The target was an HTH merR-type domain-containing protein from Enterococcus, possibly a single domain of it. The site comprised an exposed strand, the helical stretch that follows it, and neighbouring helical surfaces.

Target sequence: MYDYKDVINELNYIISLKTLKTWASKIEKLTDTKFERRHAKNRNGRNYSYKVFSYSHIEQFKQLVRLRSERIPLDEAIYDIFMSDEGKKNKATISITKKDFEENQATVKELIKLVRNVLSDNADIKKRLKILEIEKARDEV

Starting minibinder, 75 residues: GPPAYEVTVSDADLRLNISRAEDVAEQIIGIQRQDPDIFPERNARETERLLGEAEVILQAIFLMLRAKRKLRARQ

Here is the predicted structure of the unmutated complex.
């Protein structure tokens, strides 16, 4: 098993450690790949976890580097390389009525309207609190 | 515009859209944590842009979930 630094060495430092950590996180987020985690202690005795990789994962990271050099978007390249064949075949297409589509659109629009109202109310509340804090400071002086 | 009658349901596409929605939410939350007196017009415009993005992403997510329910009901 290989840690992040071992993978970077095998990739000849063509990507940064930060980039590799970002890629590993997105891979687990977007595909059915899960990396093994191990636990260790740092210099301060605090527990932390880190991911470990197989040799086959290193070959997949090399493929990801190649697809990125070919200008393939990161999320598409990650899906193509790291999603299992079974995961890729797990698709279905279904027809939805115009009524269902329009109801869905209206529901989302109302949800966004509610969020907008909450953000506006939050801004107003913050403004009122600032005014009250100023008034309290004047009274205490 | 033209009616959308077919929805593709896949776990990968759903996960991708959920990830995008999370990124948008984090950006909105980040703006809300800033001092409201610093860049108020820029932040308001960016919040509206992000809410527009969220609307599109949520539309896709909810359609996929509705289609997934219909598939389960037919099986």
């Amino acid at each position: 098993m290989y840690d992040y630094k071992d993978v970077i060495n095998e990739l000849n430092y063509i990507i940064s450690l930060k980039t590799l950590k970002t890629w590993a996180s997105k891979i687990e987020k977007l595909t059915d790949t899960k990396f093994e985690r191990r636990h260790a202690k740092n210099r301060n005795g605090r527990n932390y976890s880190y991911k470990v990789f197989s040799y086959s994962h290193i070959e997949q990271f090399k493929q990801l580097v190649r697809l990125r050099s070919e200008r393939i978007p990161l999320d598409e390249a990650i899906y193509d390389i790291f999603m299992s064949d079974e995961g890729k075949k797990n698709k279905a297409t279904i027809s939805i009525t115009k009524k269902d589509f329009e109801e869905n659109q209206a529901t989302v629009k109302e949800l966004i309207k509610l969020v907008r109202n909450v953000l506006s109310d939050n801004a107003d509340i913050k403004k009122r609190l600032k005014i009250l804090e100023i008034e309290k400071a004047r009274d205490e002086v | 515009g033209p009616p959308a009658y077919e929805v593709t349901v896949s776990d990968a596409d759903l996960r991708l859209n959920i990830s995008r929605a999370e990124d948008v939410a984090e950006q909105i939350i980040g703006i809300q944590r800033q001092d409201p007196d610093i860049f108020p017009e820029r932040n308001a415009r960016e919040t509206e842009r992000l809410l527009g993005e969220a609307e599109v992403i949520l539309q896709a997510i909810f359609l996929m979930l509705r289609a997934k329910r219909k598939l389960r009901a037919r099986q």

All structures and binding outcomes described here were computed, and none was measured in an assay. In the starting model, the binder's strand paired with target residues Ala92 to Ile96, and its second helix lay along target Asp100 to Leu119. Its first helix reached target Lys29, Asp75 and Tyr79. Each step introduced substitutions into the best design so far, termed the parent, which was replaced only when predicted binding improved.

The first step combined Q59N and R66L in the second helix. Binder Gln59 had hydrogen-bonded to target Asn104 and Gln105, and Arg66 had formed a salt bridge with target Asp100. The predicted effect on binding was positive, and both substitutions were carried forward. Asn59 kept a backbone hydrogen bond to target Asn104 and rested against Val108, while Leu66 met target Ile96 and Asp100. A medium-sized aliphatic residue may suit this partly nonpolar spot better than arginine, although the step did not separate the two changes.

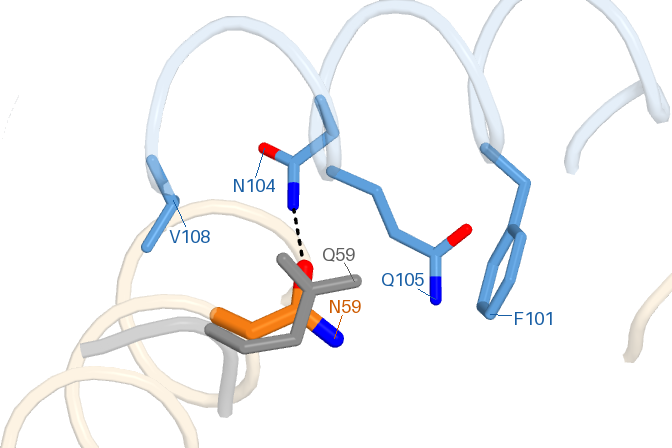
Q59N is shown with the old side chain in gray, the new one in orange, and target Phe101, Asn104, Gln105 and Val108 in blue. These views use one predicted model apiece and draw its polar contacts as dashes; the text goes by what most predictions agree on, which may be fewer bonds.

Step two introduced E48L and F62W. Binder Glu48 had formed a salt bridge with target Arg116, and Phe62 had lain against target Thr107, Val108 and Leu111. In silico, the pair lowered affinity sharply and was discarded. Leu48 touched target Arg116 without pairing its charge, Trp62 shifted to hydrogen-bond with target Asn104, and binder Ile28 lost target Leu119. The missing salt bridge, a poor fit of the larger ring, or both may have been responsible.

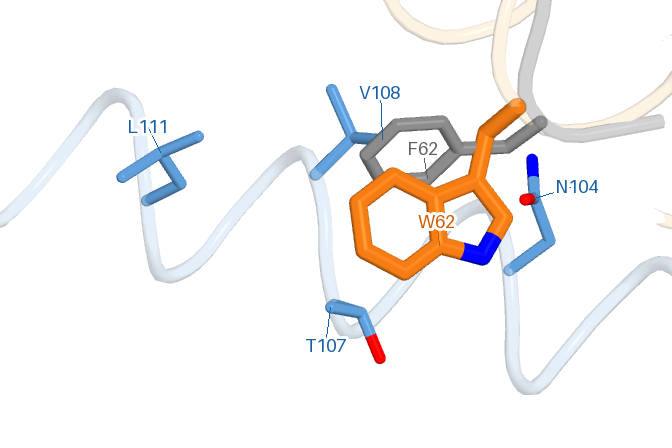
F62W is shown with target Asn104, Thr107, Val108 and Leu111.

Step three paired Q34Y with L66I. Binder Gln34, in a loop, had made a backbone hydrogen bond to target Lys126, and Leu66 had contacted target Ile96 and Asp100. With these substitutions, predicted binding held steady, and the parent was retained. Tyr34 had no persistent contact, Ile66 moved to target Asn104, and binder Glu55 gained target Val108. Position 66 appeared to accept either aliphatic isomer.

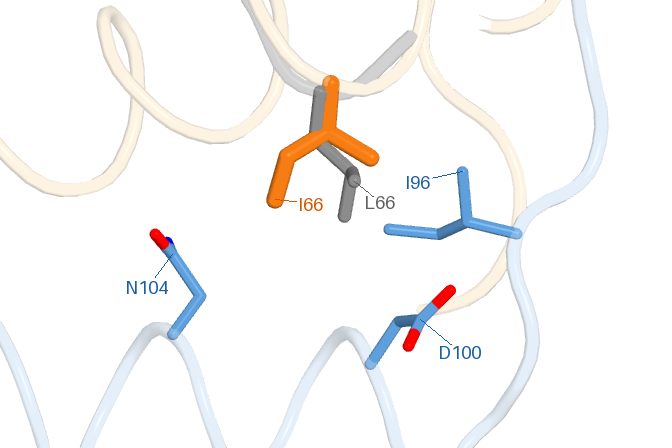
L66I is shown with target Ile96, Asp100 and Asn104.

Step four made R15M and L63H. Binder Arg15 had grazed target Lys29 and Leu30, and Leu63 had sat against target Phe101 and Asn104. The computed effect on binding was negative, so neither was kept. Both new residues retained the old partners, and the second helix even gained contacts with target Ile94 and Gln105. The contacts did not explain the decline, though polar histidine may be a poorer neighbour than leucine for target Phe101.

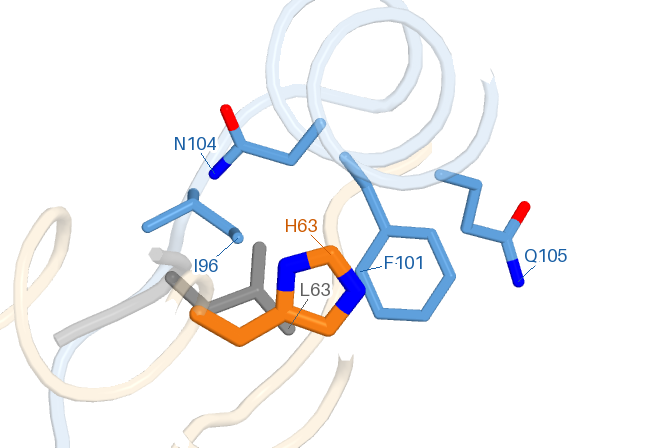
L63H is shown with target Ile96, Phe101, Asn104 and Gln105.

Step five combined A4G and V9F. Binder Ala4 had only brushed target Ile96, while Val9 had shared a backbone hydrogen bond with target Ala92. In silico, affinity was essentially unaltered, and the parent stood. Gly4 remained peripheral, Phe9 added packing against target Ala92, and binder Arg15 gained a hydrogen bond to the backbone of target Lys29. Strand pairing persisted, presumably because it depends on main-chain atoms.

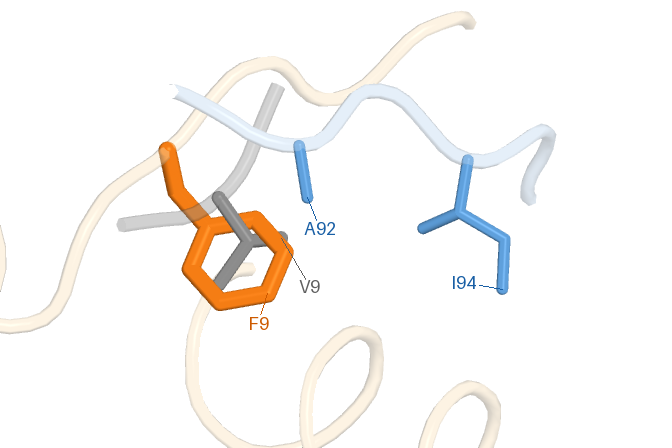
V9F is shown with target Ala92 and Ile94.

Step six introduced P40A and the reversion N59Q. Binder Pro40 had no lasting target contact, and Asn59 had engaged target Asn104 and Val108. With both changes, modelled binding stayed level, and neither was adopted. Ala40 likewise found no partner, and Gln59 reproduced the asparagine's contacts. The two amides thus seemed interchangeable, pointing to R66L as the likelier source of the first step's gain.

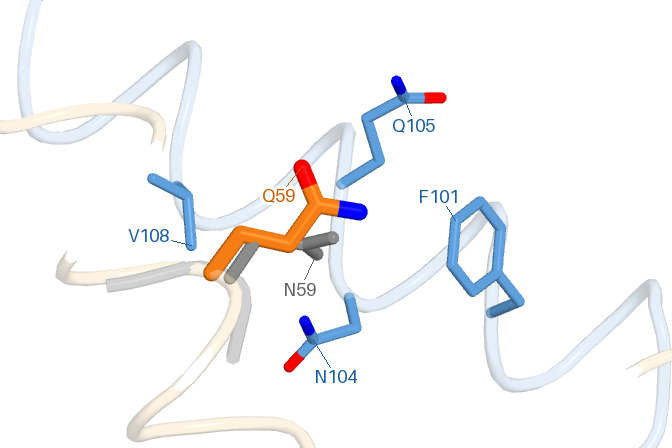
N59Q is shown with target Phe101, Asn104, Gln105 and Val108.

Step seven paired V9F with R20M. Binder Val9 had bonded to the backbone of target Ala92, and Arg20, in the first helix, had formed a salt bridge with target Glu76. The effect on predicted binding was positive, and this design became the parent. Phe9 again packed against target Ala92, whereas Met20 only skimmed target Asp75 and Glu76, and binder Glu6 lost its hydrogen bond to target Ser95. Because V9F had been neutral alongside A4G, the gain probably involved R20M or the combination, but the contacts offered no clear reason.

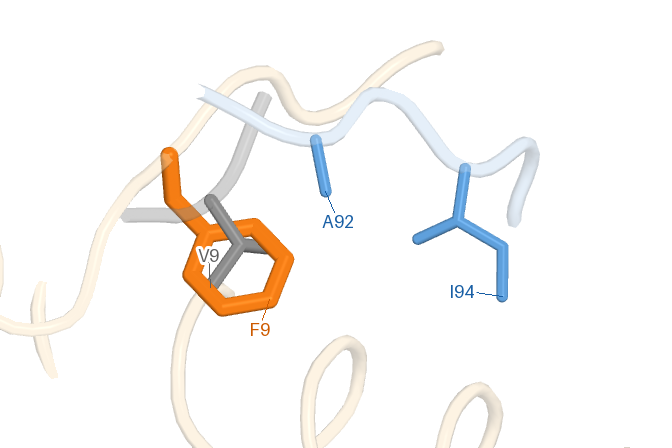
V9F is shown beside target Ala92 and Ile94.

Step eight made R15P, M20I and D35N. Binder Arg15 and Met20 had touched the target only lightly, while Asp35 had formed a salt bridge with target Lys130. In silico, the set lowered affinity and was dropped. Pro15 contacted target Leu30, but Ile20 and Asn35 had no stable partners, and binder Ser10 and Asp13 both lost target Lys91. Proline may have distorted the first helix, and removing the loop's negative charge may also have contributed.

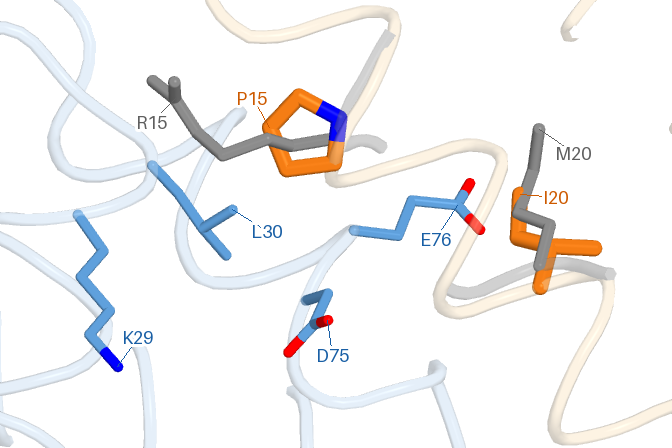
R15P and M20I are shown with target Lys29, Leu30, Asp75 and Glu76.

Step nine combined A4G and L71Q. Binder Ala4 had grazed target Ile96, and Leu71, near the end of the second helix, had leaned on target Ile94. With this pair, expected binding was about the same, and the parent remained. Gln71 still met target Ile94, which gained binder Ala67 as a neighbour and lost binder Arg74. Glutamine's methylene groups may have supplied enough nonpolar surface at this edge.

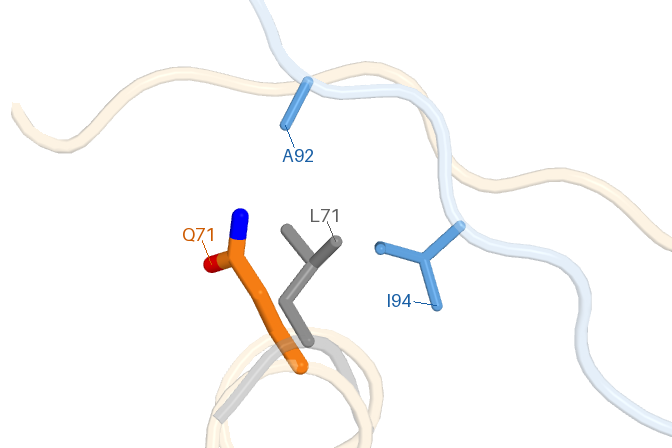
L71Q is shown with target Ala92 and Ile94.

Step ten introduced L51K and A54S in the second helix. Binder Leu51 had nestled against target Arg116 and Leu119, and Ala54 had just reached target Ile112. The modelled effect on binding was negative, and both were rejected. Lys51 lost that packing and placed a positive charge near target Arg116, while Ser54 made no consistent contact. Charge repulsion and reduced hydrophobic contact were plausible causes.

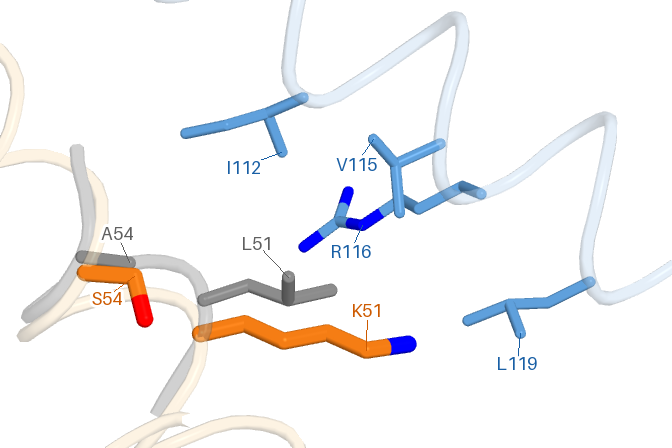
L51K and A54S are shown with target Ile112, Val115, Arg116 and Leu119.

Step eleven made A4G, K70I and L71Q. Binder Ala4 had brushed target Ile96, Leu71 had touched target Ile94, and Lys70 had spanned both while forming a salt bridge with target Asp100. In silico, affinity did not appreciably change, so the parent was kept. Ile70 and Gln71 both contacted target Ile94, as did binder Ala67. The salt bridge appeared dispensable, or else was offset by nonpolar packing.

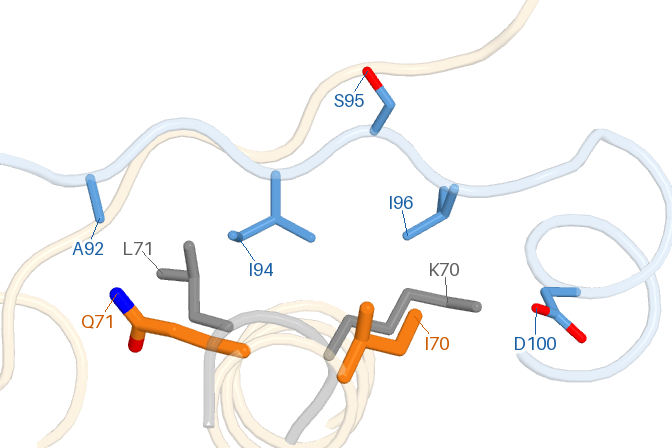
K70I and L71Q are shown with target Ala92, Ile94, Ser95, Ile96 and Asp100.

Step twelve combined F9L, L16Y and D23E. Binder Phe9 had packed against target Ala92 and Leu16 against target Asp75, while Asp23, also near that aspartate, had formed a salt bridge with target Lys26. With these substitutions, predicted binding weakened, and none was retained. Leu9 kept only the backbone pairing, and Tyr16 and Glu23 lacked stable contacts. Binder Ser19 and Glu22 also lost their bonds to target Asp75 and Lys29, respectively, suggesting that the first helix had loosened from the target.

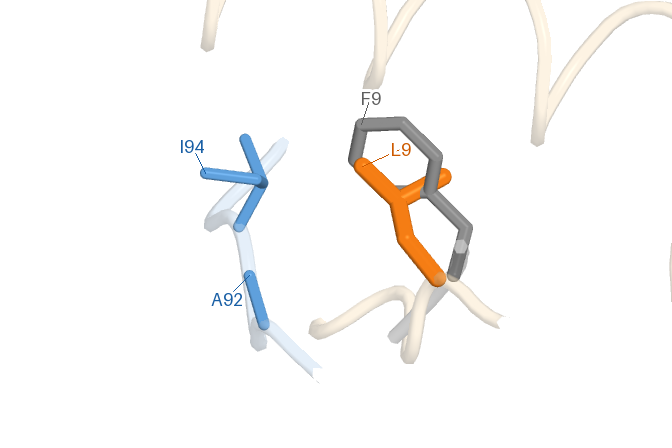
F9L is shown with target Ala92 and Ile94.

Step thirteen introduced A4G, A21L and K70I. Binder Ala4 had skimmed target Ile96, Ala21 had no regular target contact, and Lys70 had engaged target Ile94, Ile96 and Asp100. The computed effect on binding was positive, and all three entered the parent. Ile70 and binder Ala67 lay against target Ile94, and binder Met20 settled on target Glu76, while Gly4 and Leu21 had no steady partners. The design differed from that of step eleven only in having Leu21 and keeping Leu71. Leu21 may have helped seat the first helix, but any such effect was indirect.

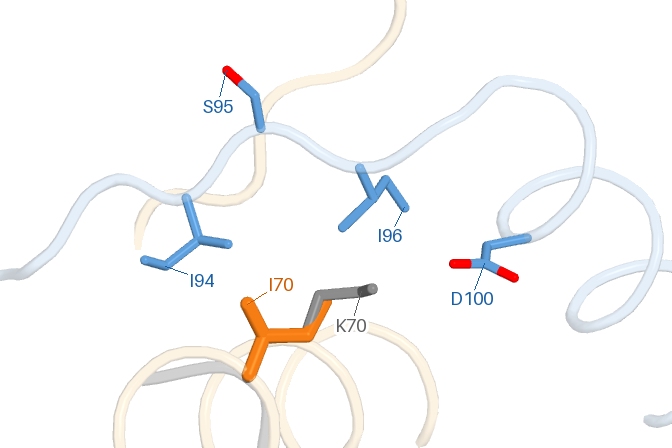
K70I is shown with target Ile94, Ser95, Ile96 and Asp100.

Step fourteen paired V7F with L66F. Binder Val7 had bonded to the backbone of target Ile94, Leu66 had touched target Asp100, and both had contacted target Ile96. In silico, the pair reduced affinity and was set aside. Phe7 kept the valine's contacts, but Phe66 lost target Ile96, and binder Phe9, Leu16 and Met20 lost packing against target Ala92, Tyr79 and Glu76, respectively. Two rings around the same isoleucine may have crowded the interface.

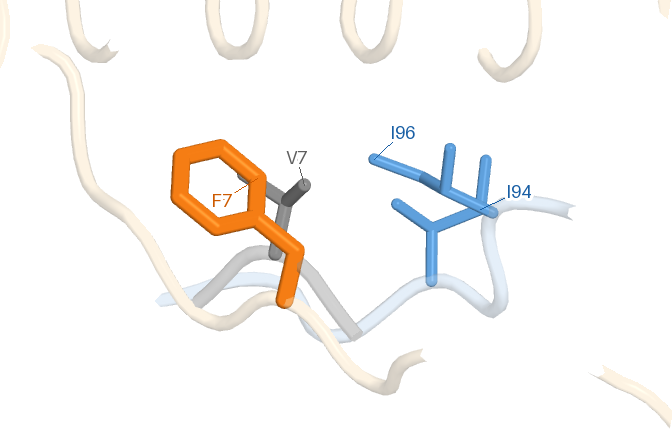
V7F is shown with target Ile94 and Ile96.

Step fifteen made N59F and I70F. Binder Asn59 had engaged target Asn104 and Val108, and Ile70 had rested on target Ile94. With both rings present, modelled binding weakened, and the parent stayed. Phe59 spread over target Phe101, Asn104, Gln105 and Val108, and Phe70 over target Ile94, Ile96 and Asp100. However, the backbone hydrogen bond to target Asn104 disappeared, and binder Leu16 and Met20 again lost target Tyr79 and Glu76. Added bulk may have bought local contact at the expense of overall fit.

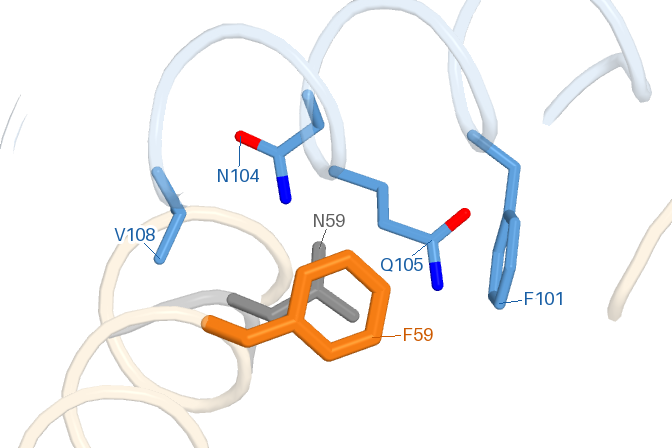
N59F is shown with target Phe101, Asn104, Gln105 and Val108.

Step sixteen combined T8R, I28V and F62V. Binder Thr8 had touched target Lys91 and hydrogen-bonded to Thr93, while binder Ile28 and Phe62 had contacted target Leu119 and Val108, respectively. The predicted effect on binding was neutral, and the parent was retained. Arg8 lost the hydrogen bond and lay against the like-charged target Lys91, and binder Asn59 lost its bond to target Asn104. Both valines preserved the hydrophobic contacts, and Val62 added target Asn104, which may explain the tolerance.

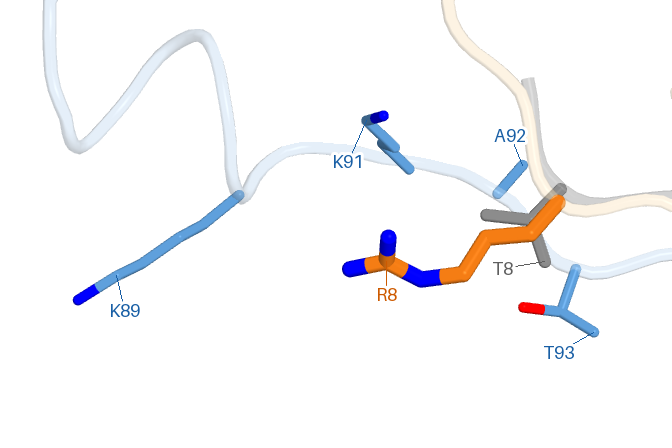
T8R is shown with target Lys89, Lys91, Ala92 and Thr93.

The best design was that of step thirteen, carrying A4G, V9F, R20M, A21L, Q59N, R66L and K70I. Its predicted binding was far better than that of the starting design, and its interface was modelled with confidence.

Final sequence: GPPGYEVTFSDADLRLNISMLEDVAEQIIGIQRQDPDIFPERNARETERLLGEAEVILNAIFLMLLAKRILRARQ

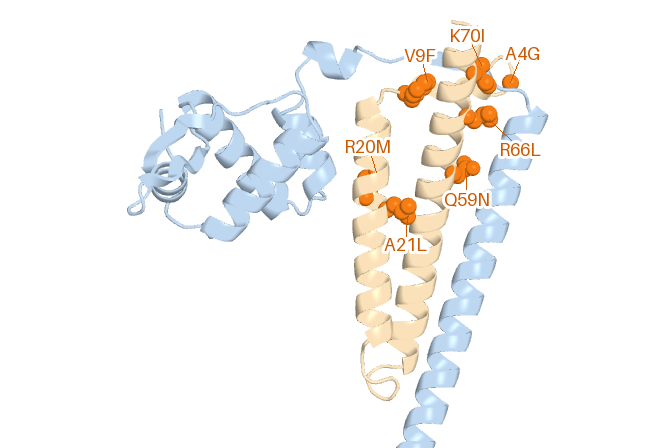
The final complex is shown with the target in pale blue, the binder in pale orange, and side chains that differ from the start as orange spheres.

Overall, the predictions favored a binder whose residues 5, 7 and 9 paired through their backbones with target Ile96, Ile94 and Ala92. Beside this strand, they favored medium-sized aliphatic side chains at binder positions 63, 66 and 70, facing target Phe101, Ile96 and Ile94. Nonpolar binder residues 28, 51, 58 and 62 covered target Leu119 and Val108, with valine tolerated at 28 and 62, and either amide served at binder position 59. Binder Leu16 and Met20 seated the first helix against target Asp75, Glu76 and Tyr79. Acidic binder residues 13, 22, 35, 37 and 48 complemented target Lys91, Lys29, Lys130 and Arg116, whereas salt bridges to target Glu76 and Asp100 appeared expendable.

Because substitutions were made in groups, the features to avoid remained inferences. The predictions disfavored designs with a positive charge or a lost acid beside target Arg116, proline within the first helix, histidine at binder position 63, or larger aromatic side chains at binder positions 7, 16, 59, 62, 66 and 70.